# Mutating an antibody Fv against an XRE family regulator

The target was an XRE family transcriptional regulator from Burkholderiales: MAKRASYRDHHRMQRVSGKRDDAGHLAAIGATVRARRLEFGVSQEALALLTGIDRSHMGRIERGQRNLTILNLIRIADALNISPSKLLKSSGL

The starting Fv, numbered sequentially along each chain, was: VH: EVQLVESGGGLVQPGGSLRLSCAASGFDFDLDDMNWVRQAPGKGLEWVSWIDNEGSKTYYADSVKGRFTISRDNAKNSLSLQMNSLRDEDTAVYYCAREMIVARIRSINVWGQGTTVTVSS VL: DIQMTQSPSSVSASVGDRVTITCRASQGISKNLAWYQQKPGKAPKFLIYAASILLSGVPSRFSGSGSGTDFTLTISSLQPEDFATYYCLQGYEFPYTFGGGTKVEIK

Predicted complex (target, then binder):
């Protein structure tokens, strides 16, 4: 007799969310940002100043340790003169 | 490492032609605008020409407009400068130069070592 | 075209001296000014971006300032490796233009 009796309704079950980087997307995006910044010889402090992004957040973004907003992605891409789509493509997305 | 290596310089007579090439490596060449800059013996730096990353737009200094043609081949990571109707005043070291655009401010961040063009009878 | 007037054309200085070099643009260029160092037989070396931002690896004795039309490069304490020719570049509009250069030489 099969029935839906195992309803320990796990409302706290795994959620689809952007808080985890299981596929390494944030790390890849961060590495692309870092590589282009270093090609220009611009410090993290200078890029943070030019984008208006907090310096500590910029460091975390480059290390893949911050789930950056789409708007911050766009600001960084604009500051580094690369389209957001091309930045994502270079990051394997 | 980012490198730009110019070639194609040499001795040429006035009215002659010469084609300079620049091999780029160590970066995604098709992301960046490129420049040629020259320096006559004992003189300062003079901007010569610019081309956008896709090769769709170009600008030239008035001193070379109509005689020089900048082009790029992104599949080969190469920049070129075709120089026609050469004059004595075109004698210079020619630098291939990568443009930096950060926060919409343009400058030149990477230079090759240059190739020498001598226009002399 | 934007004319960049760089002064002085040369300066004699001793190790440890403070050296100031100016560039003046014929029209406003905001912060669209770069500084370069060039030694004989070498390509220019990029020093300062956006009038005042030092590139990675540039010694802190170098500083840049200015906005609009008047710009200054300062070397706070001249070192033996700083004897070179310095150029400013405006990237505000085409044609890009360099200053005439400033040769810093040993007194």
């Amino acid at each position: 007799m099969a029935k839906r009796a195992s309803y320990r309704d796990h409302h706290r079950m795994q959620r689809v969310s952007g808080k985890r980087d299981d596929a390494g997307h944030l790390a890849a995006i961060g590495a692309t940002v870092r590589a282009r910044r270093l090609e220009f010889g611009v410090s993290q402090e200078a890029l943070a100043l030019l984008t208006g992004i907090d310096r500590s957040h910029m460091g975390r973004i480059e290390r893949g340790q911050r789930n950056l907003t789409i708007l911050n992605l766009i600001r960084i891409a604009d500051a580094l003169n690369i389209s957001p789509s091309k930045l994502l493509k270079s990051s394997g997305l | 490492e980012v490198q730009l290596v110019e070639s194609g310089g040499g001795l040429v007579q006035p009215g002659g032609s010469l084609r300079l090439s620049c091999a780029a490596s160590g970066f995604d060449f098709d992301l960046d605008d490129m420049n040629w800059v020259r320096q006559a013996p004992g003189k300062g730096l003079e901007w010569v020409s610019w081309i956008d990353n896709e090769g769709s737009k170009t600008y030239y200094a008035d001193s070379v407009k109509g005689r020089f043609t900048i082009s790029r081949d992104n599949a080969k990571n190469s920049l070129s400068l075709q120089m026609n109707s050469l004059r004595d005043e075109d004698t210079a070291v020619y630098y291939c130069a990568r443009e930096m655009i950060v926060a919409r401010i343009r400058s030149i961040n990477v230079w090759g070592q240059g190739t020498t063009v001598t226009v002399s009878s | 075209d934007i004319q960049m007037t760089q002064s002085p054309s040369s300066v004699s200085a001793s190790v440890g001296d403070r050296v100031t070099i100016t560039c003046r643009a014929s029209q406003g260029i905001s912060k669209n000014l770069a500084w370069y160092q060039q030694k004989p037989g070498k390509a220019p070396k990029f020093l300062i971006y956006a009038a005042s931002i030092l590139l990675s690896g540039v010694p802190s004795r170098f500083s840049g300032s200015g906005s609009g039309t008047d710009f200054t490069l300062t070397i706070s304490s001249l070192q033996p490796e700083d004897f070179a020719t310095y150029y400013c570049l405006q990237g505000y509009e085409f044609p890009y233009t360099f200053g005439g250069g400033t040769k810093v030489e040993i007194k």

All structures and outcomes here were predicted computationally, and none was tested in the lab.

## VH D to T at position 28, VL I to L at position 53

VH D28 grazed target S90, and VL I53 rested against target L50. The mutant ranked better and became the working design. VL L53 kept that hydrophobic contact, while VH T28 brushed target E39. Elsewhere, VL Y49 gained target V42, but VH L31 lost target I82 and VH N109 lost its hydrogen bond. These shifts did not clearly explain the gain.

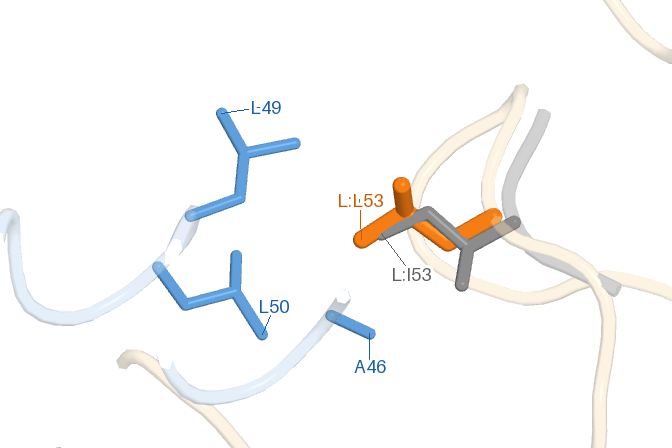
VL I to L at position 53, with the old side chain gray, the new one orange, and target A46, L49 and L50 blue. The close-ups each come from a single predicted structure, whose polar contacts are dashed; only those that persist from model to model count as bonds in the text.

## VH I to L at position 101, VL Y to L at position 49

VH I101 lay against target N81, and framework residue VL Y49 covered target V42 and L50. The calculation disfavored this pair. VH L101 kept its partner, but VL L49 only skimmed target V42, suggesting that leucine covered the hydrophobic patch less well.

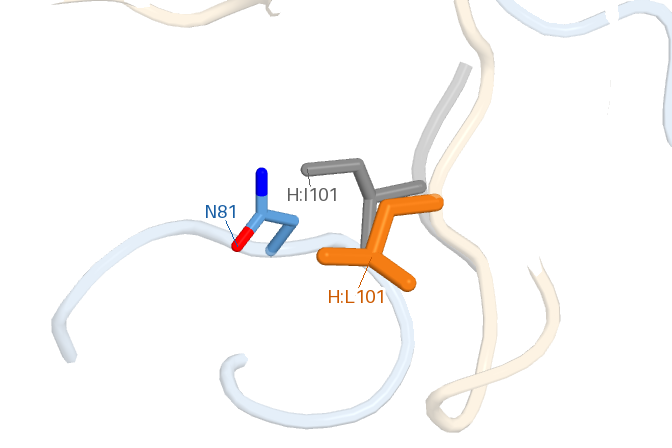
VH I to L at position 101, beside target N81.

## VH T to H at position 28, VH V to L at position 102

VH T28 hardly reached target E39, while VH V102 leaned on target F40. The mutations were predicted to be neutral together and were not kept. VH H28 hydrogen-bonded to target E39 and VH L102 added target V42 and L50, gains perhaps offset by VH R98 losing target F40.

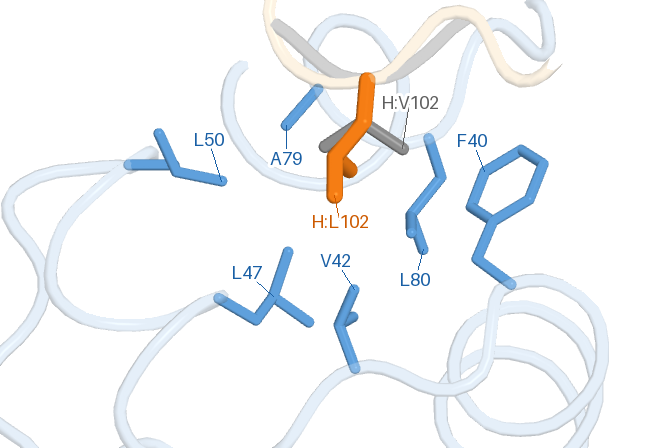
VH V to L at position 102, among target F40, V42, L50 and L80.

## VH R to H at position 104, VH N to Y at position 109

VH R104 formed a salt bridge with target D78, and VH N109 brushed target E39 and F40. The mutant was expected to be a weaker binder. VH H104 hydrogen-bonded to target D78, probably a poor substitute for a charge pair. VH Y109 packed more closely and bonded to the target E39 backbone, but VH R98 lost its own bond there.

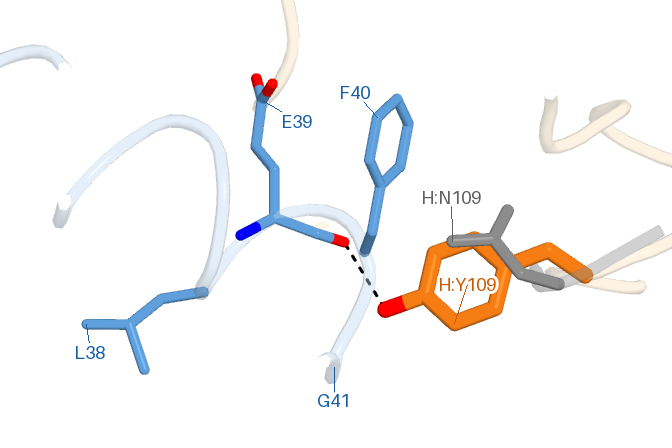
VH N to Y at position 109, near target E39 and F40.

## VH V to N at position 102, VL S to R at position 56

VH V102 touched target F40, and VL S56 hydrogen-bonded to the backbone of target G41. This mutant ranked far worse and could not be placed reliably on the target. A polar asparagine may have suited the hydrophobic surface poorly, or arginine may have crowded the target's loop.

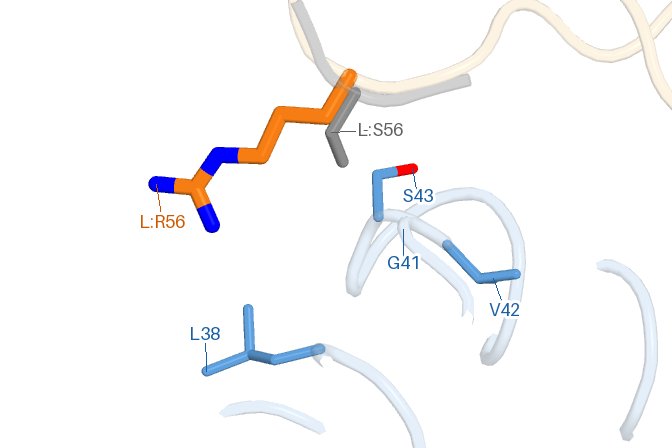
VL S to R at position 56, overlaid on the working design's pose near target G41, V42 and S43.

## VH A to K at position 103, VL Y to W at position 49

VH A103 touched target L50 and shared a backbone hydrogen bond with target A79, while VL Y49 lay over target V42 and L50. The pair was predicted to impair binding. Yet those contacts survived, and VH K103 added a salt bridge to target D78, so the contacts left the result unexplained.

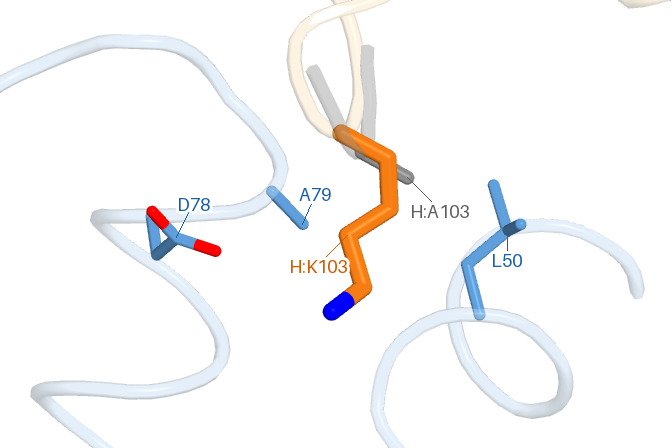
VH A to K at position 103, with target L50, D78 and A79.

## VH D to Q at position 32, VH A to W at position 103

VH D32 paired with target R36, close to the like charge of target E39. VH A103 sat against target L50 and A79. The calculation strongly disfavored the mutant and gave no dependable binding geometry. Tryptophan may have been too bulky where the backbones met, though its effect was not isolated.

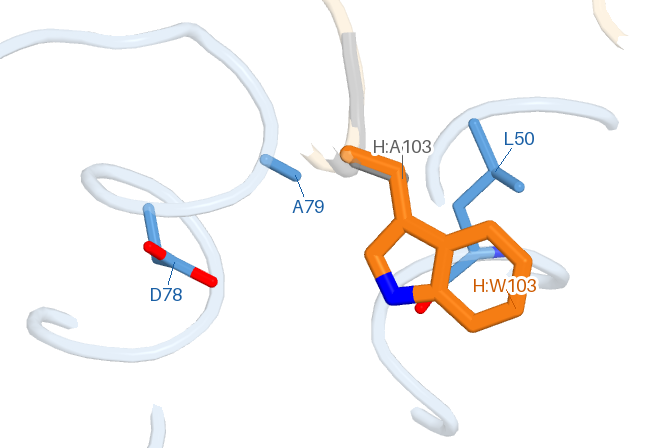
VH A to W at position 103, beside target L50, D78 and A79.

## VH G to V at position 26, VH R to I at position 98

VH G26 grazed target E39. VH R98 formed a salt bridge and hydrogen bond with that glutamate and touched target F40, but lay near positively charged target R36. The mutant ranked about the same and was set aside. VH V26 remained peripheral and VH I98 made no lasting contact. Reduced repulsion and new contacts between VH N109 and target F40 may have compensated.

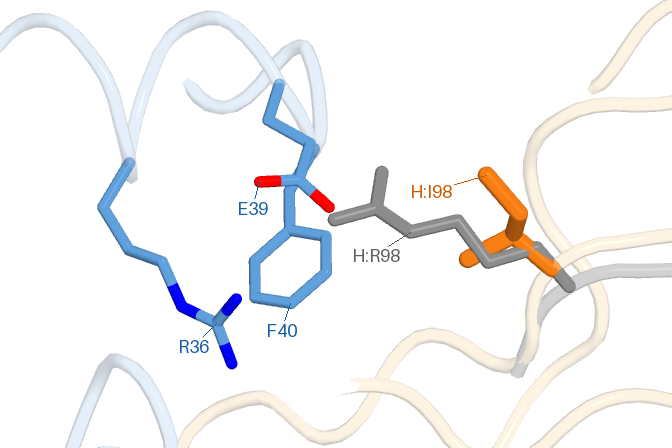
VH R to I at position 98, with target R36, E39 and F40.

## VL L to F at position 55, VL S to D at position 56

Both original residues met target G41, VL L55 through packing and VL S56 through hydrogen bonds. The combination was predicted to be deleterious. Both replacements touched the glycine, but VL D56 retained only the backbone-to-backbone bonding. Losing serine's hydroxyl may have mattered, as may the larger ring next door.

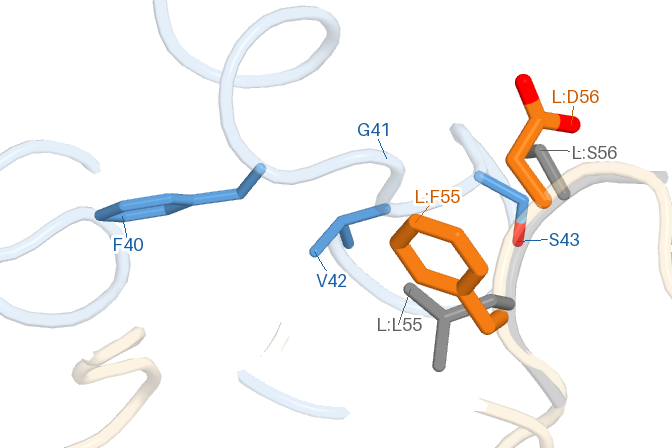
VL L to F at position 55 and S to D at position 56, along target F40 to S43.

## VH R to G at position 104, VH I to L at position 108

VH R104 paired with target D78, whereas VH I108 had no consistent target partner. The mutant ranked worse than the working design. Neither new residue held a contact, again suggesting that the salt bridge was useful, although glycine could also have loosened the loop.

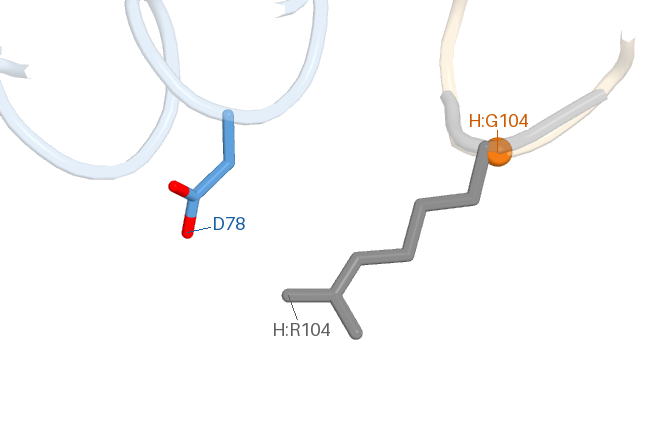
VH R to G at position 104, opposite target D78.

## VH F to L at position 27, VL L to N at position 53

VH F27 lightly touched target E39, and VL L53 pressed against target L50. The mutant was expected to be a much weaker binder. VH L27 kept its glancing contact, but VL N53 and VH A103 both lost target L50. Uncovering that hydrophobic side chain was a likely cost.

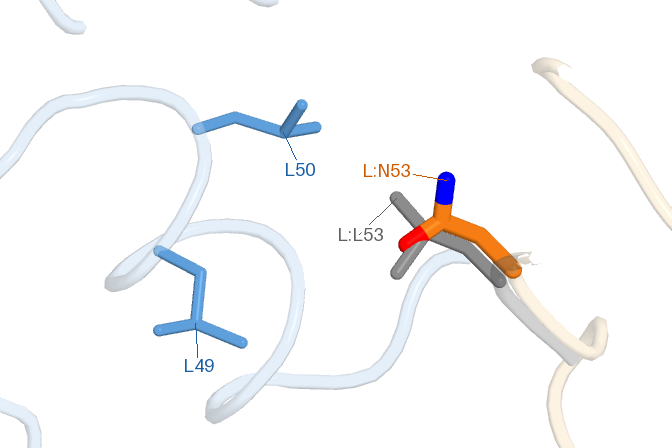
VL L to N at position 53, near target L49 and L50.

## VH M to V at position 100, VH V to W at position 102

VH M100 and VH V102 both rested on target F40. The mutations were predicted to impair binding severely, and no trustworthy arrangement of the complex emerged. Valine may have lacked methionine's reach, or tryptophan may have overfilled the available space.

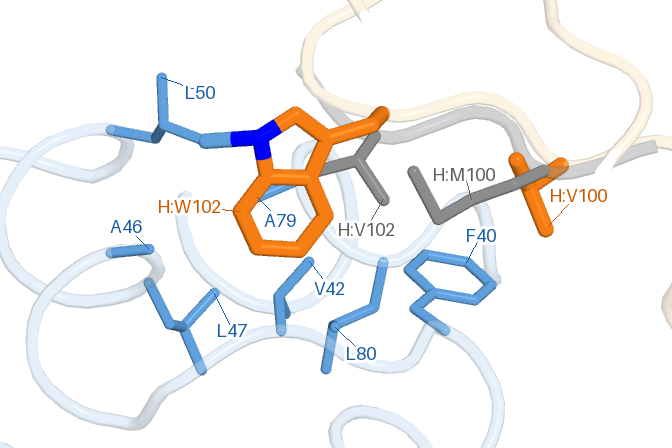
VH M to V at position 100 and V to W at position 102, among target F40, V42, L50 and L80.

## VH D to P at position 32, VH N to S at position 109

VH D32 formed a salt bridge with target R36, and VH N109 skimmed target E39 and F40. The pair was predicted to be neutral, leaving the working design unchanged. Neither replacement engaged the target steadily. Relief of repulsion from target E39 may have balanced the lost salt bridge.

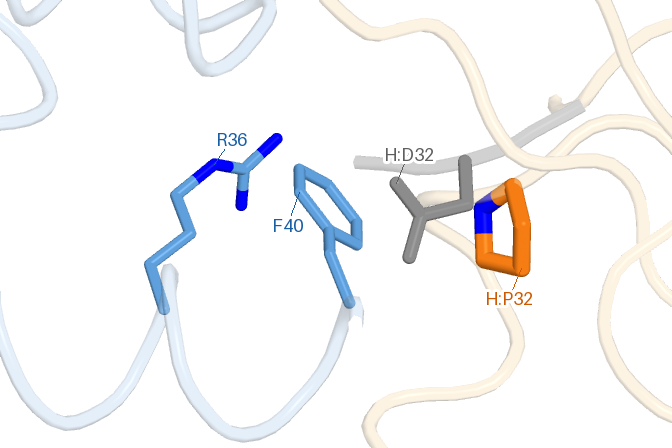
VH D to P at position 32, with target R36 and F40.

## VH R to H at position 104, VH N to I at position 109

VH R104 supplied the charge opposite target D78, while VH N109 sat loosely by target E39 and F40. The mutant was disfavored by the calculation. VH I109 settled against target F40, but VH R98 lost contacts and VH H104 offered target D78 only a hydrogen bond. Histidine, being mostly uncharged, probably could not stand in for arginine.

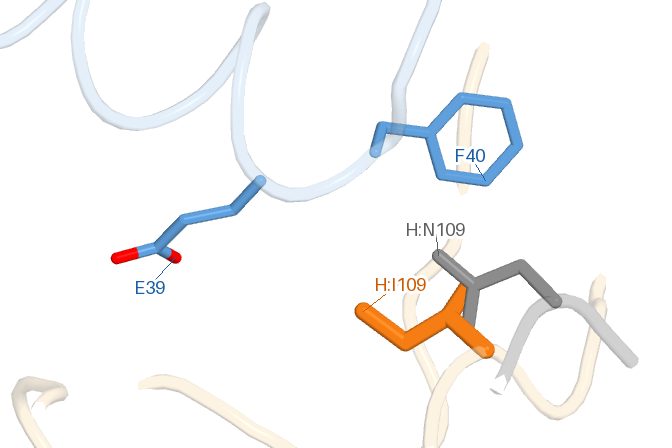
VH N to I at position 109, beside target E39 and F40.

## VH V to I at position 102, VL L to Q at position 55

VH V102 contacted target F40, and VL L55 lay against target G41. The mutant ranked far better and became the working design. VH I102 exchanged target F40 for V42, L50 and L80. VL Q55 kept the glycine contact and hydrogen-bonded to the target F40 backbone, while VL S56 retained only its backbone-to-backbone bonding. Better hydrophobic fit, the new hydrogen bond, or both could explain the gain.

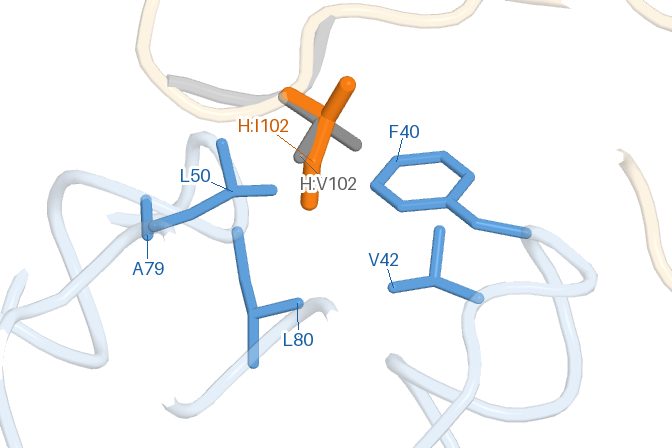
VH V to I at position 102, among target F40, V42, L50 and L80.

## The final design

The best design carried VH D to T at position 28, VH V to I at position 102, VL I to L at position 53 and VL L to Q at position 55. It ranked far better than the start, with moderate confidence in its predicted interface.

Its sequence was: VH: EVQLVESGGGLVQPGGSLRLSCAASGFTFDLDDMNWVRQAPGKGLEWVSWIDNEGSKTYYADSVKGRFTISRDNAKNSLSLQMNSLRDEDTAVYYCAREMIIARIRSINVWGQGTTVTVSS VL: DIQMTQSPSSVSASVGDRVTITCRASQGISKNLAWYQQKPGKAPKFLIYAASLLQSGVPSRFSGSGSGTDFTLTISSLQPEDFATYYCLQGYEFPYTFGGGTKVEIK

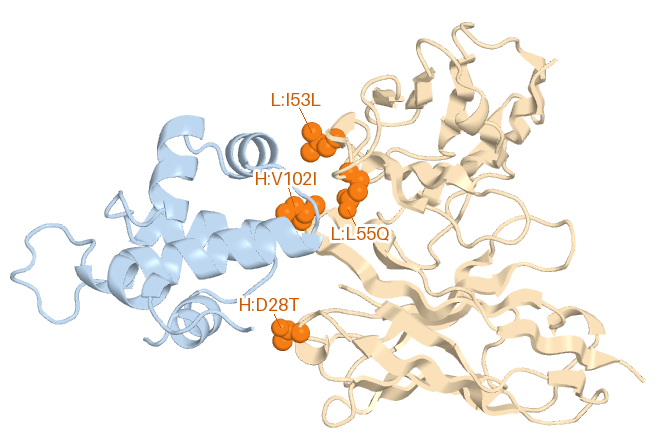
The final complex, with the target pale blue, the binder pale orange and the mutated side chains as orange spheres.

## What this target wants from a binder

The predictions favored hydrophobic cover for target F40, V42, L50 and L80, supplied by VH M100, VH I102, a small VH A103, VL Y49 and VL L53. Around that patch, they favored hydrogen bonds to the target backbone from VL Q55, VL S56 and VH A103, and a positive VH R104 opposite target D78. The salt bridges of VH D32 and VH R98, each beside a like charge, appeared more dispensable.

Because mutations came in pairs, individual preferences remained inferences. The calculation disfavored mutants with tryptophan at VH 102 or 103, asparagine at VH 102 or VL 53, or the tested replacements of VH R104, VL Y49 and VL S56. Overall, it favored moderately sized nonpolar side chains at the center and polar partners at the rim.